Biochemist: How does a small protein grip an exposed strand whose greasy side chains lie among charged ones? That is the problem at this site on the co-chaperonin GroES from Bdellovibrionales.

The target: MTPLADRLVIRIVQAEKVTPGGIIIPDSVSTVAGHLKGEVLAVGSGAKNKKGQIRPLDVKLGDFVLFAEYAGTKVEFNSEELQIVNESDVMGIVQK

The starting minibinder, 87 residues: NPLDDGNYTRFILRGASLRDPELRRRVAARLRQVFGDNALVTEEGHRIVLVMSDSRMEALGVTADDVMALAVRTYEAVEAAYEAELQ

In silico complex, binder last:
């Protein structure tokens, strides 16, 4: 599945919850409430500007992203729960 | 040193509010305070980038999820305080 332009296809995953060593995290904020974590399965080619130039996305295939829980459109594909979101809804990217 | 073994993870914070250069500066500053010498924090365009070596994460006993969660919570806290200041 290849999304258009600035959209992403994401597989929702469960975030791990572990207190970091040497970094203090209050118990009431050990998770990021209102956000989902997902693995990027597909990325659009990027949005075109008025000059026809394509602006590549910050997000790459295989990245993990954090985005607003209500962003995008949920879809089921091959018994997997996927989500299609705009890159603009992504607030965090983890790139290895 | 977060870059000393050549294997590292980049954590990118982005969002419409970070287009405001003052908010972006405050978030970056607080992230430097929170993470200390464990990470390198830079502003790149309208994004904030935090870099931590894989070996540092292992030594601290934290996952990439832990680091991102702390970074996002820090951003949201600074954002909330900043917006309250503007009221």
């Amino acid at each position: 599945m290849t999304p258009l332009a600035d959209r992403l296809v994401i597989r929702i995953v469960q975030a791990e919850k572990v207190t970091p060593g040497g970094i203090i995290i209050p118990d009431s904020v050990s998770t990021v409430a209102g956000h989902l974590k997902g693995e990027v399965l597909a990325v659009g080619s990027g949005a075109k500007n008025k000059k026809g130039q394509i602006r590549p996305l910050d997000v790459k295939l295989g990245d993990f992203v954090l985005f607003a829980e209500y962003a995008g459109t949920k879809v089921e594909f091959n018994s997997e729960e996927l989500q299609i979101v705009n890159e603009s809804d992504v607030m965090g990217i983890v790139q290895k | 040193n977060p870059l000393d073994d050549g294997n590292y993870t980049r954590f990118i914070l982005r969002g419409a509010s970070l287009r405001d250069p003052e908010l972006r500066r405050r978030v970056a500053a607080r992230l430097r305070q929170v993470f200390g010498d464990n990470a390198l924090v830079t502003e790149e365009g309208h994004r904030i980038v935090l870099v931590m070596s894989d070996s540092r994460m292992e030594a601290l006993g934290v996952t990439a999820d832990d680091v991102m969660a702390l970074a996002v919570r820090t951003y949201e806290a600074v954002e909330a305080a900043y917006e309250a200041e503007l009221q």

Structural biologist: Every structure and binding effect here is computed, not measured. The binder's first strand pairs with target Met91 to Gln95, and its third helix lies alongside. Each step is compared with the reference, the best design so far.

Biochemist: Binder Leu60, in the second helix, grazes target Gly21, while Asp66, in the third, touches target Val18 and hydrogen-bonds to its backbone. Can I order Leu60Gln with Asp66Leu without losing binding?

Structural biologist: Yes, predicted binding holds steady, and the reference stays. Gln60 hydrogen-bonds to the target backbone from Gly21 to Ile23; the new leucine keeps the Val18 contact without the hydrogen bond. Gains and losses may cancel.

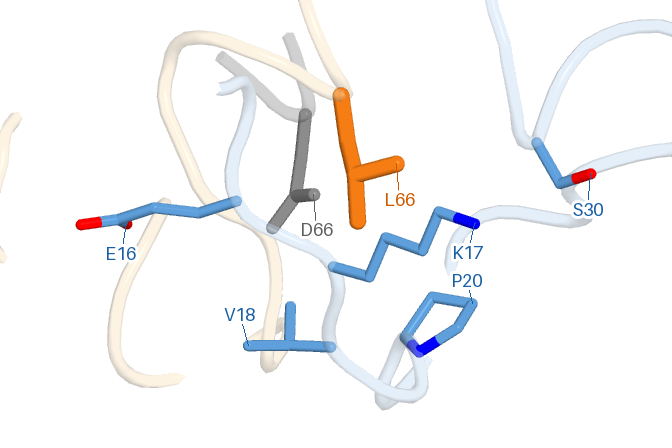
Asp66Leu near target Glu16, Lys17 and Val18, with the old side chain gray, the new one orange and target residues blue. Dashes in these pictures mark polar contacts in a single prediction; the text counts only contacts that most of the models share.

Biochemist: On the binder's first strand, Leu13 skims target Met91. Arg14 forms salt bridges with target Asp58 and Glu87 and hydrogen bonds to the Glu87, Val90 and Met91 backbone. Does Leu13Val with Arg14His bind better?

Structural biologist: No, it is predicted to bind worse. Val13 still skims Met91, but His14 loses both salt bridges. The shorter, mostly neutral histidine is the likelier cause, though the edits come together.

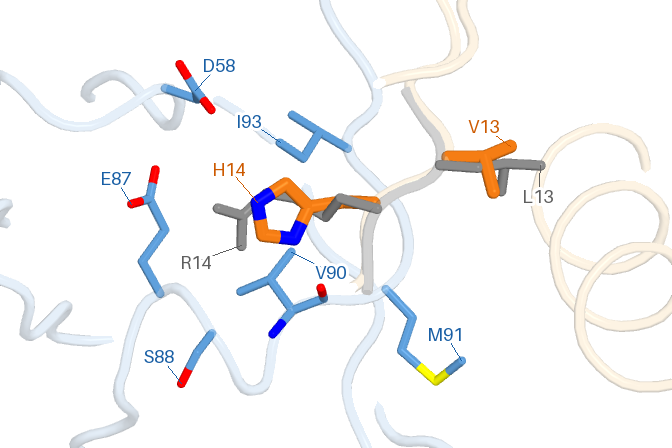
Arg14His and Leu13Val with target Asp58, Glu87, Val90 and Met91.

Biochemist: Binder Asn1 sits in a loop with no lasting target contact, and Ala64, in the third helix, brushes target Val94. Do Asn1Gly and Ala64Asp weaken or strengthen binding?

Structural biologist: They strengthen it in the model, and this becomes the reference. Asp64 rests against Val94 and forms a salt bridge with target Lys96, while binder Arg73 gains target Pro26. Gly1 stays unengaged, so the charge pair is a plausible explanation, but neither edit is tested alone.

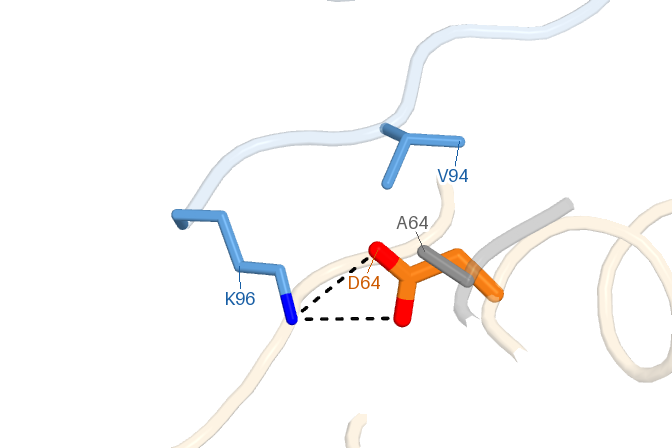
Ala64Asp with target Val94 and Lys96.

Biochemist: Binder Ser53, on the third strand, is clear of the target. What is the impact of Ser53Ala?

Structural biologist: Predicted strength is essentially unaffected, so it isn't kept. Alanine is also out of reach, and the hydroxyl seems dispensable.

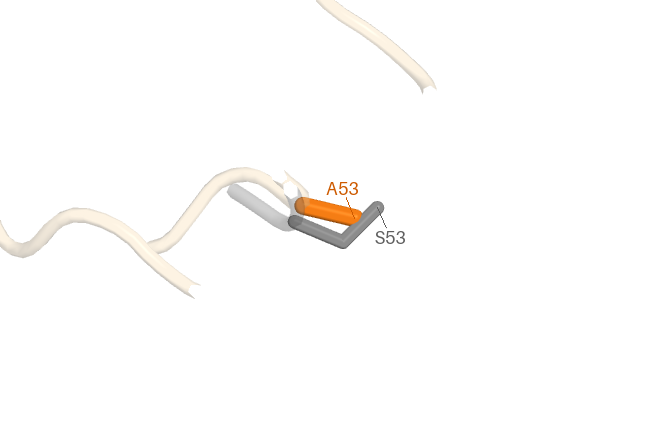
Ser53Ala, with no target residue near enough to draw.

Biochemist: Binder Ile12, on the first strand, pairs its backbone with target Ile93 and leans against Ile93 and Gln95. Does Ile12Ala enhance binding?

Structural biologist: No, it greatly reduces predicted binding. The backbone pairing survives, but the side-chain packing goes. A methyl group probably covers too little of Ile93, and alanine favors strands less than isoleucine does.

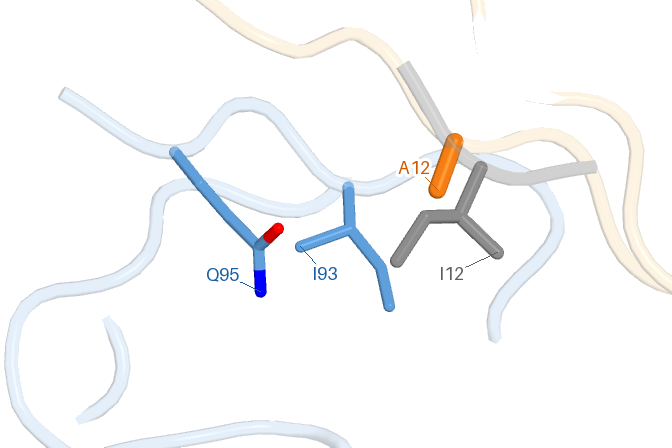
Ile12Ala with target Ile93 and Gln95.

Biochemist: In the binder's third helix, Val72 contacts target Leu66 and Met91, and Glu76 grazes target Val32, His35 and Met91. Can I safely order Val72Met with Glu76Gln?

Structural biologist: Yes, binding should stay level, leaving the reference unchanged. Met72 adds Val32 to its contacts, and Gln76 remains peripheral. The hydrophobic patch apparently accommodates a longer side chain without rewarding it.

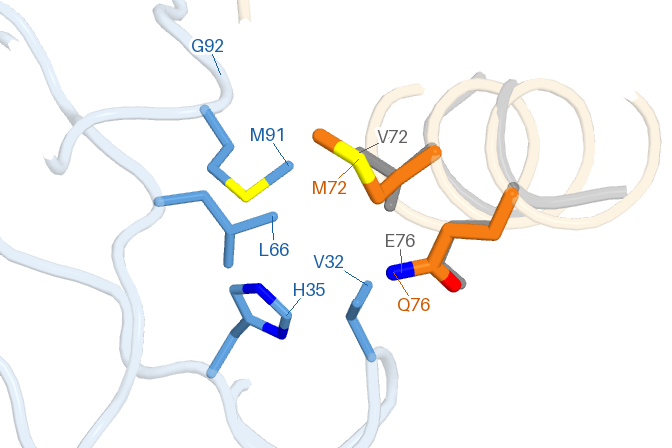
Val72Met and Glu76Gln with target Val32, His35, Leu66 and Met91.

Biochemist: Binder Tyr8, on the first strand, only brushes target Gln95 and Lys96. Does Tyr8Ala improve binding?

Structural biologist: No, predicted binding stays about the same. Ala8 still grazes Lys96, suggesting the ring contributes little to the interface.

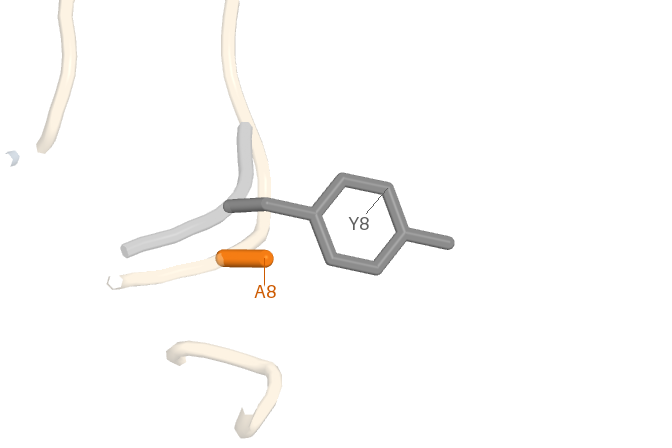
Tyr8Ala, with no target residue close enough to show.

Biochemist: Back to binder Arg14, which bridges target Asp58 and Glu87. Does Arg14Lys weaken or strengthen binding?

Structural biologist: The prediction is weaker binding. Lysine keeps backbone bonds to Glu87 and Met91 but loses both salt bridges and the Val90 bond. Charge alone seems insufficient: arginine's broad guanidinium group can serve several acceptors at once.

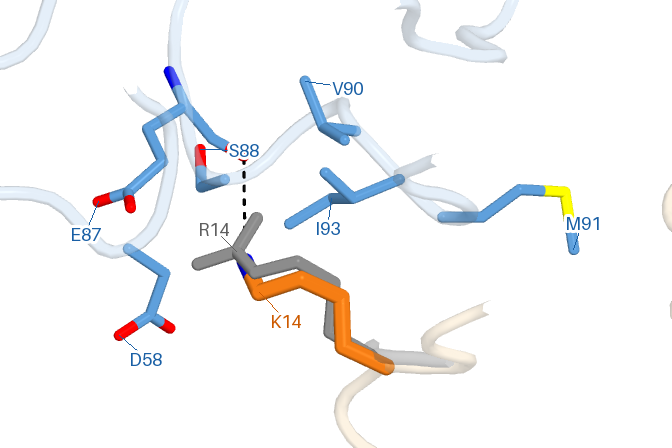
Arg14Lys with target Asp58, Glu87, Val90 and Met91.

Biochemist: Binder Arg47, on the third strand, forms a salt bridge with target Asp58. Asp65, in the third helix, forms one with target Lys37, touches Ala15 and bonds to the Glu16 backbone. What do Arg47His and Asp65Glu do?

Structural biologist: Computed binding strength falls sharply. His47 offers Asp58 a hydrogen bond in place of the salt bridge. Glu65 retains Lys37 and reaches target Phe64, but loses the backbone bond while staying near Glu16's negative charge. Either edit could be responsible.

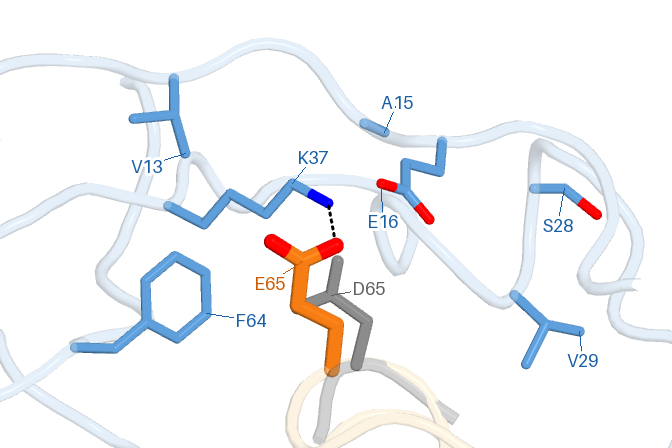
Asp65Glu with target Ala15, Glu16, Lys37 and Phe64.

Biochemist: On the binder's first strand, Thr9 hydrogen-bonds to target Lys96, and Ile12 lies against target Ile93 and Gln95. Does Thr9Glu with Ile12Leu enhance binding?

Structural biologist: No, predicted binding is much reduced. Glu9 makes a salt bridge with Lys96 and Leu12 keeps isoleucine's partners, so the contacts don't explain it. Both edits remove beta-branched residues, which might destabilize the strand.

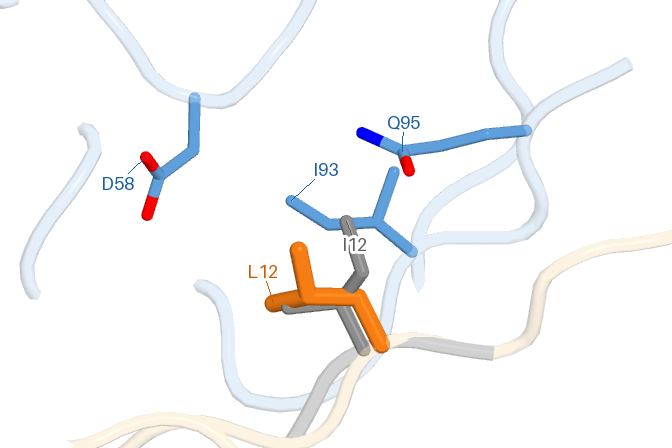
Ile12Leu with target Asp58, Ile93 and Gln95.

Biochemist: Binder Arg47 pairs with target Asp58, and binder Asp66 now rests against target Ile25. Can I order Arg47Gly with Asp66Glu without losing binding?

Structural biologist: No, binding is expected to drop. Gly47 loses Asp58, and Glu66 only skims target Lys17 and Val18. Binder Arg14 also loses its bonds to the Glu87 and Val90 backbone. Arg47 may help organize that region, though its effect isn't isolated.

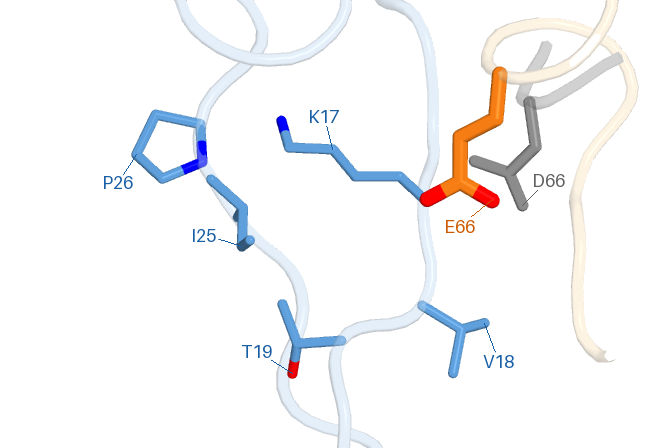
Asp66Glu with target Lys17, Val18 and Ile25.

Biochemist: Besides its polar bonds, binder Arg14 lies against target Val90, Met91 and Ile93. Does Arg14Leu make it bind better?

Structural biologist: No, far worse, by prediction. Leucine touches Val90 and Ile93 and keeps the Met91 backbone pairing, but offers the acids nothing. Binder Asp65 also loses its Glu16 bond. Hydrophobic contact apparently cannot replace the polar network.

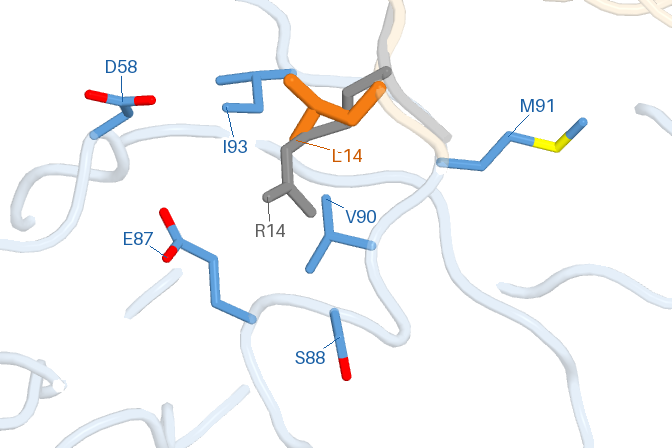
Arg14Leu with target Asp58, Glu87, Val90 and Ile93.

Biochemist: Binder Tyr8 again, at the fringe by target Gln95 and Lys96. Does Tyr8Val weaken or strengthen binding?

Structural biologist: Neither; modelled binding is steady. Valine grazes the same residues and, like alanine, suggests a tolerant position.

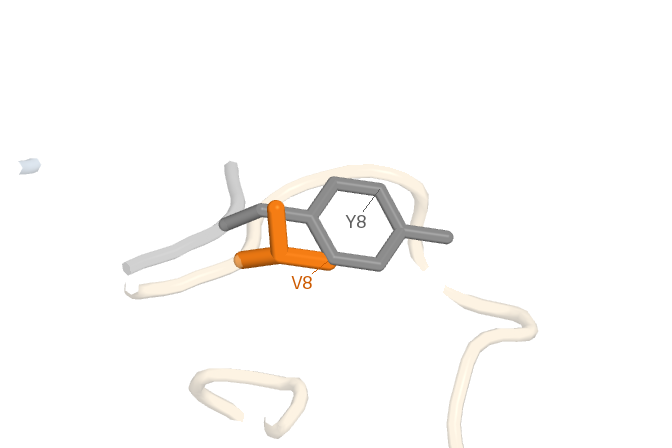
Tyr8Val, with no target residue within drawing range.

Biochemist: Binder Ile12 covers target Ile93 and Gln95, while Asp65 holds target Lys37 and the Glu16 backbone. What is the impact of Ile12Thr with Asp65Glu?

Structural biologist: Predicted strength decreases. Thr12 keeps Ile93 but loses the Gln95 contact; Glu65 touches Lys37 with neither the salt bridge nor the Glu16 bond. Threonine may be too small and polar, or glutamate too long; this step cannot separate them.

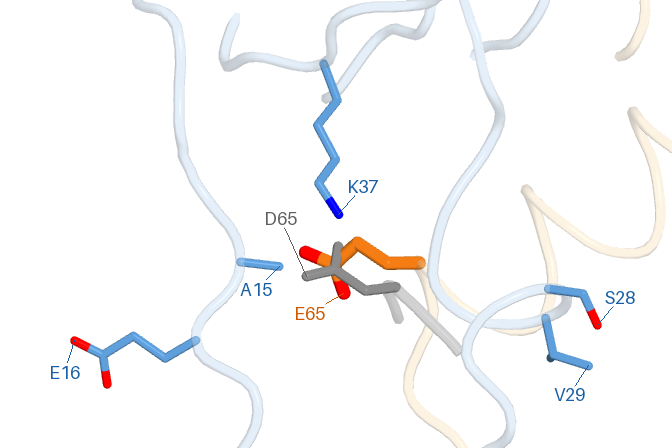
Asp65Glu with target Ala15, Glu16 and Lys37.

Biochemist: Binder Glu76 has only glancing contacts with target Val32, His35 and Met91. Does Glu76Tyr enhance binding?

Structural biologist: No, predicted binding is about unaltered, so the reference stands. Tyr76 hydrogen-bonds to His35 and lies against Met91, but binder Asp65 loses Ala15 and Glu16, perhaps offsetting the gain.

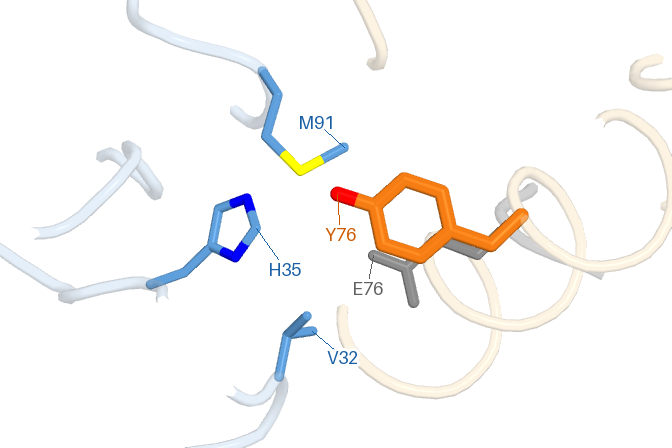
Glu76Tyr with target Val32, His35 and Met91.

Biochemist: Binder Arg73, in the third helix, leans on target Pro26. Can I order Arg73Ala without worry?

Structural biologist: No, the model has binding dropping. Ala73 touches target Val29 instead, and binder Met68 loses target Val94. Both contacts also vanish with the harmless Tyr8Ala, so their loss doesn't explain this result.

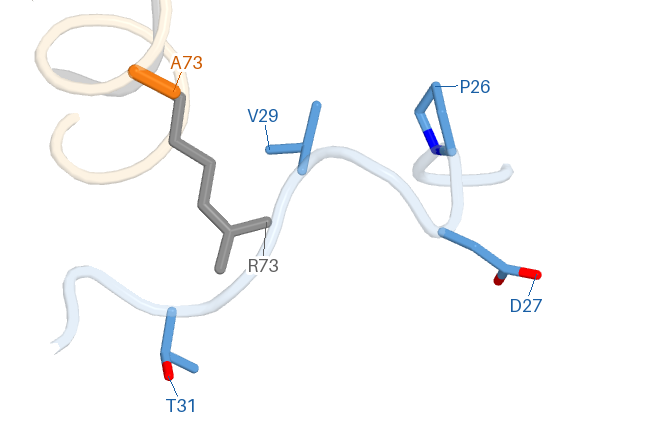
Arg73Ala with target Pro26, Asp27, Val29 and Thr31.

Biochemist: Binder Asp66 sits against target Ile25. Does Asp66Ser improve binding?

Structural biologist: Yes, predicted binding rises greatly, and this becomes the reference. Ser66 itself has no persistent partner, but the binder repositions: Asp65 reaches target Val32, and Met68 trades target Val94 for Val32 and Leu66. Removing a charge from beside hydrophobic residues may let the helix settle. Small size may matter too, since leucine, in a paired edit, brought no gain.

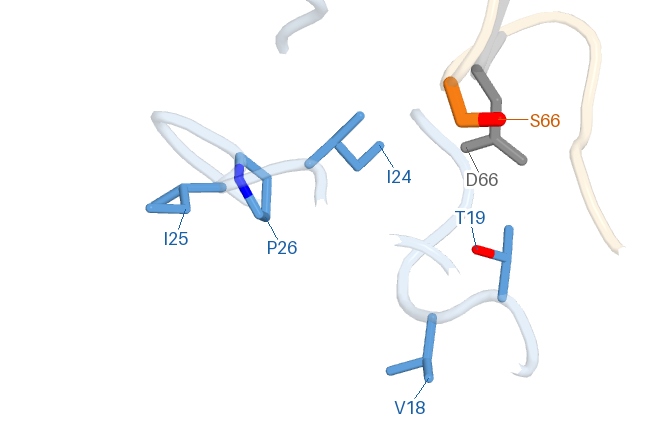
Asp66Ser with target Val18, Ile24, Ile25 and Pro26.

Biochemist: Binder Asp65 now touches target Ala15 and Val32 while keeping its Glu16 and Lys37 bonds. Does Asp65Pro weaken or strengthen binding?

Structural biologist: It weakens predicted binding severely. Proline merely touches Lys37, the binder moves again, and its Met68 loses target Val32 and Leu66. The missing carboxylate probably matters, and proline may also distort the helix.

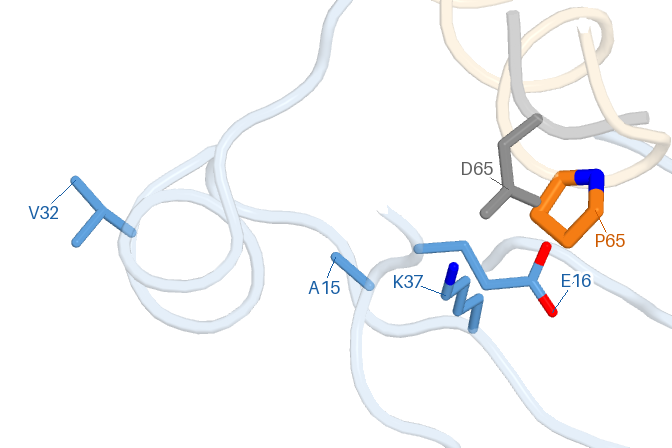
Asp65Pro with target Ala15, Glu16, Val32 and Lys37.

Biochemist: Which design comes out best overall?

Structural biologist: The one carrying Asn1Gly, Ala64Asp and Asp66Ser. Its interface is confidently modelled, and its predicted binding is far better than the start's.

Its sequence: GPLDDGNYTRFILRGASLRDPELRRRVAARLRQVFGDNALVTEEGHRIVLVMSDSRMEALGVTDDSVMALAVRTYEAVEAAYEAELQ

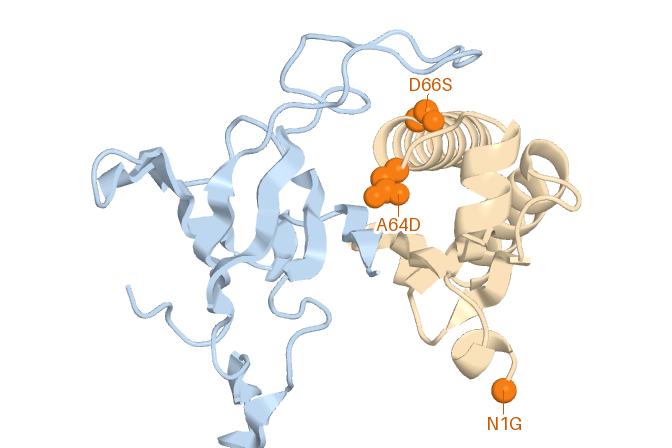
The final complex, with target pale blue, binder pale orange and side chains that differ from the start as orange spheres.

Biochemist: So what does this target want from a binder?

Structural biologist: The predictions favor backbone pairing of binder positions 10, 12 and 14 with target Gln95, Ile93 and Met91. Position 12 prefers isoleucine over target Ile93, and position 14 needs arginine for target Asp58 and Glu87, probably supported by Arg47.

On the binder's third helix, they favor aspartates at 64 and 65, facing target Lys96 and Lys37, a small neutral serine at 66, and retaining Arg73. Binder Met68, Val72 and Tyr75 supply hydrophobic contact with the patch around target Val32, Leu66 and Met91. Binder positions 8, 53 and 76 tolerate the changes tried.

Avoid alanine at 12, replacing Arg14, an acid at 66 and proline at 65. Treat glutamate at 65 and substitutes for Arg47 with caution, since every paired edit containing them lowers predicted binding.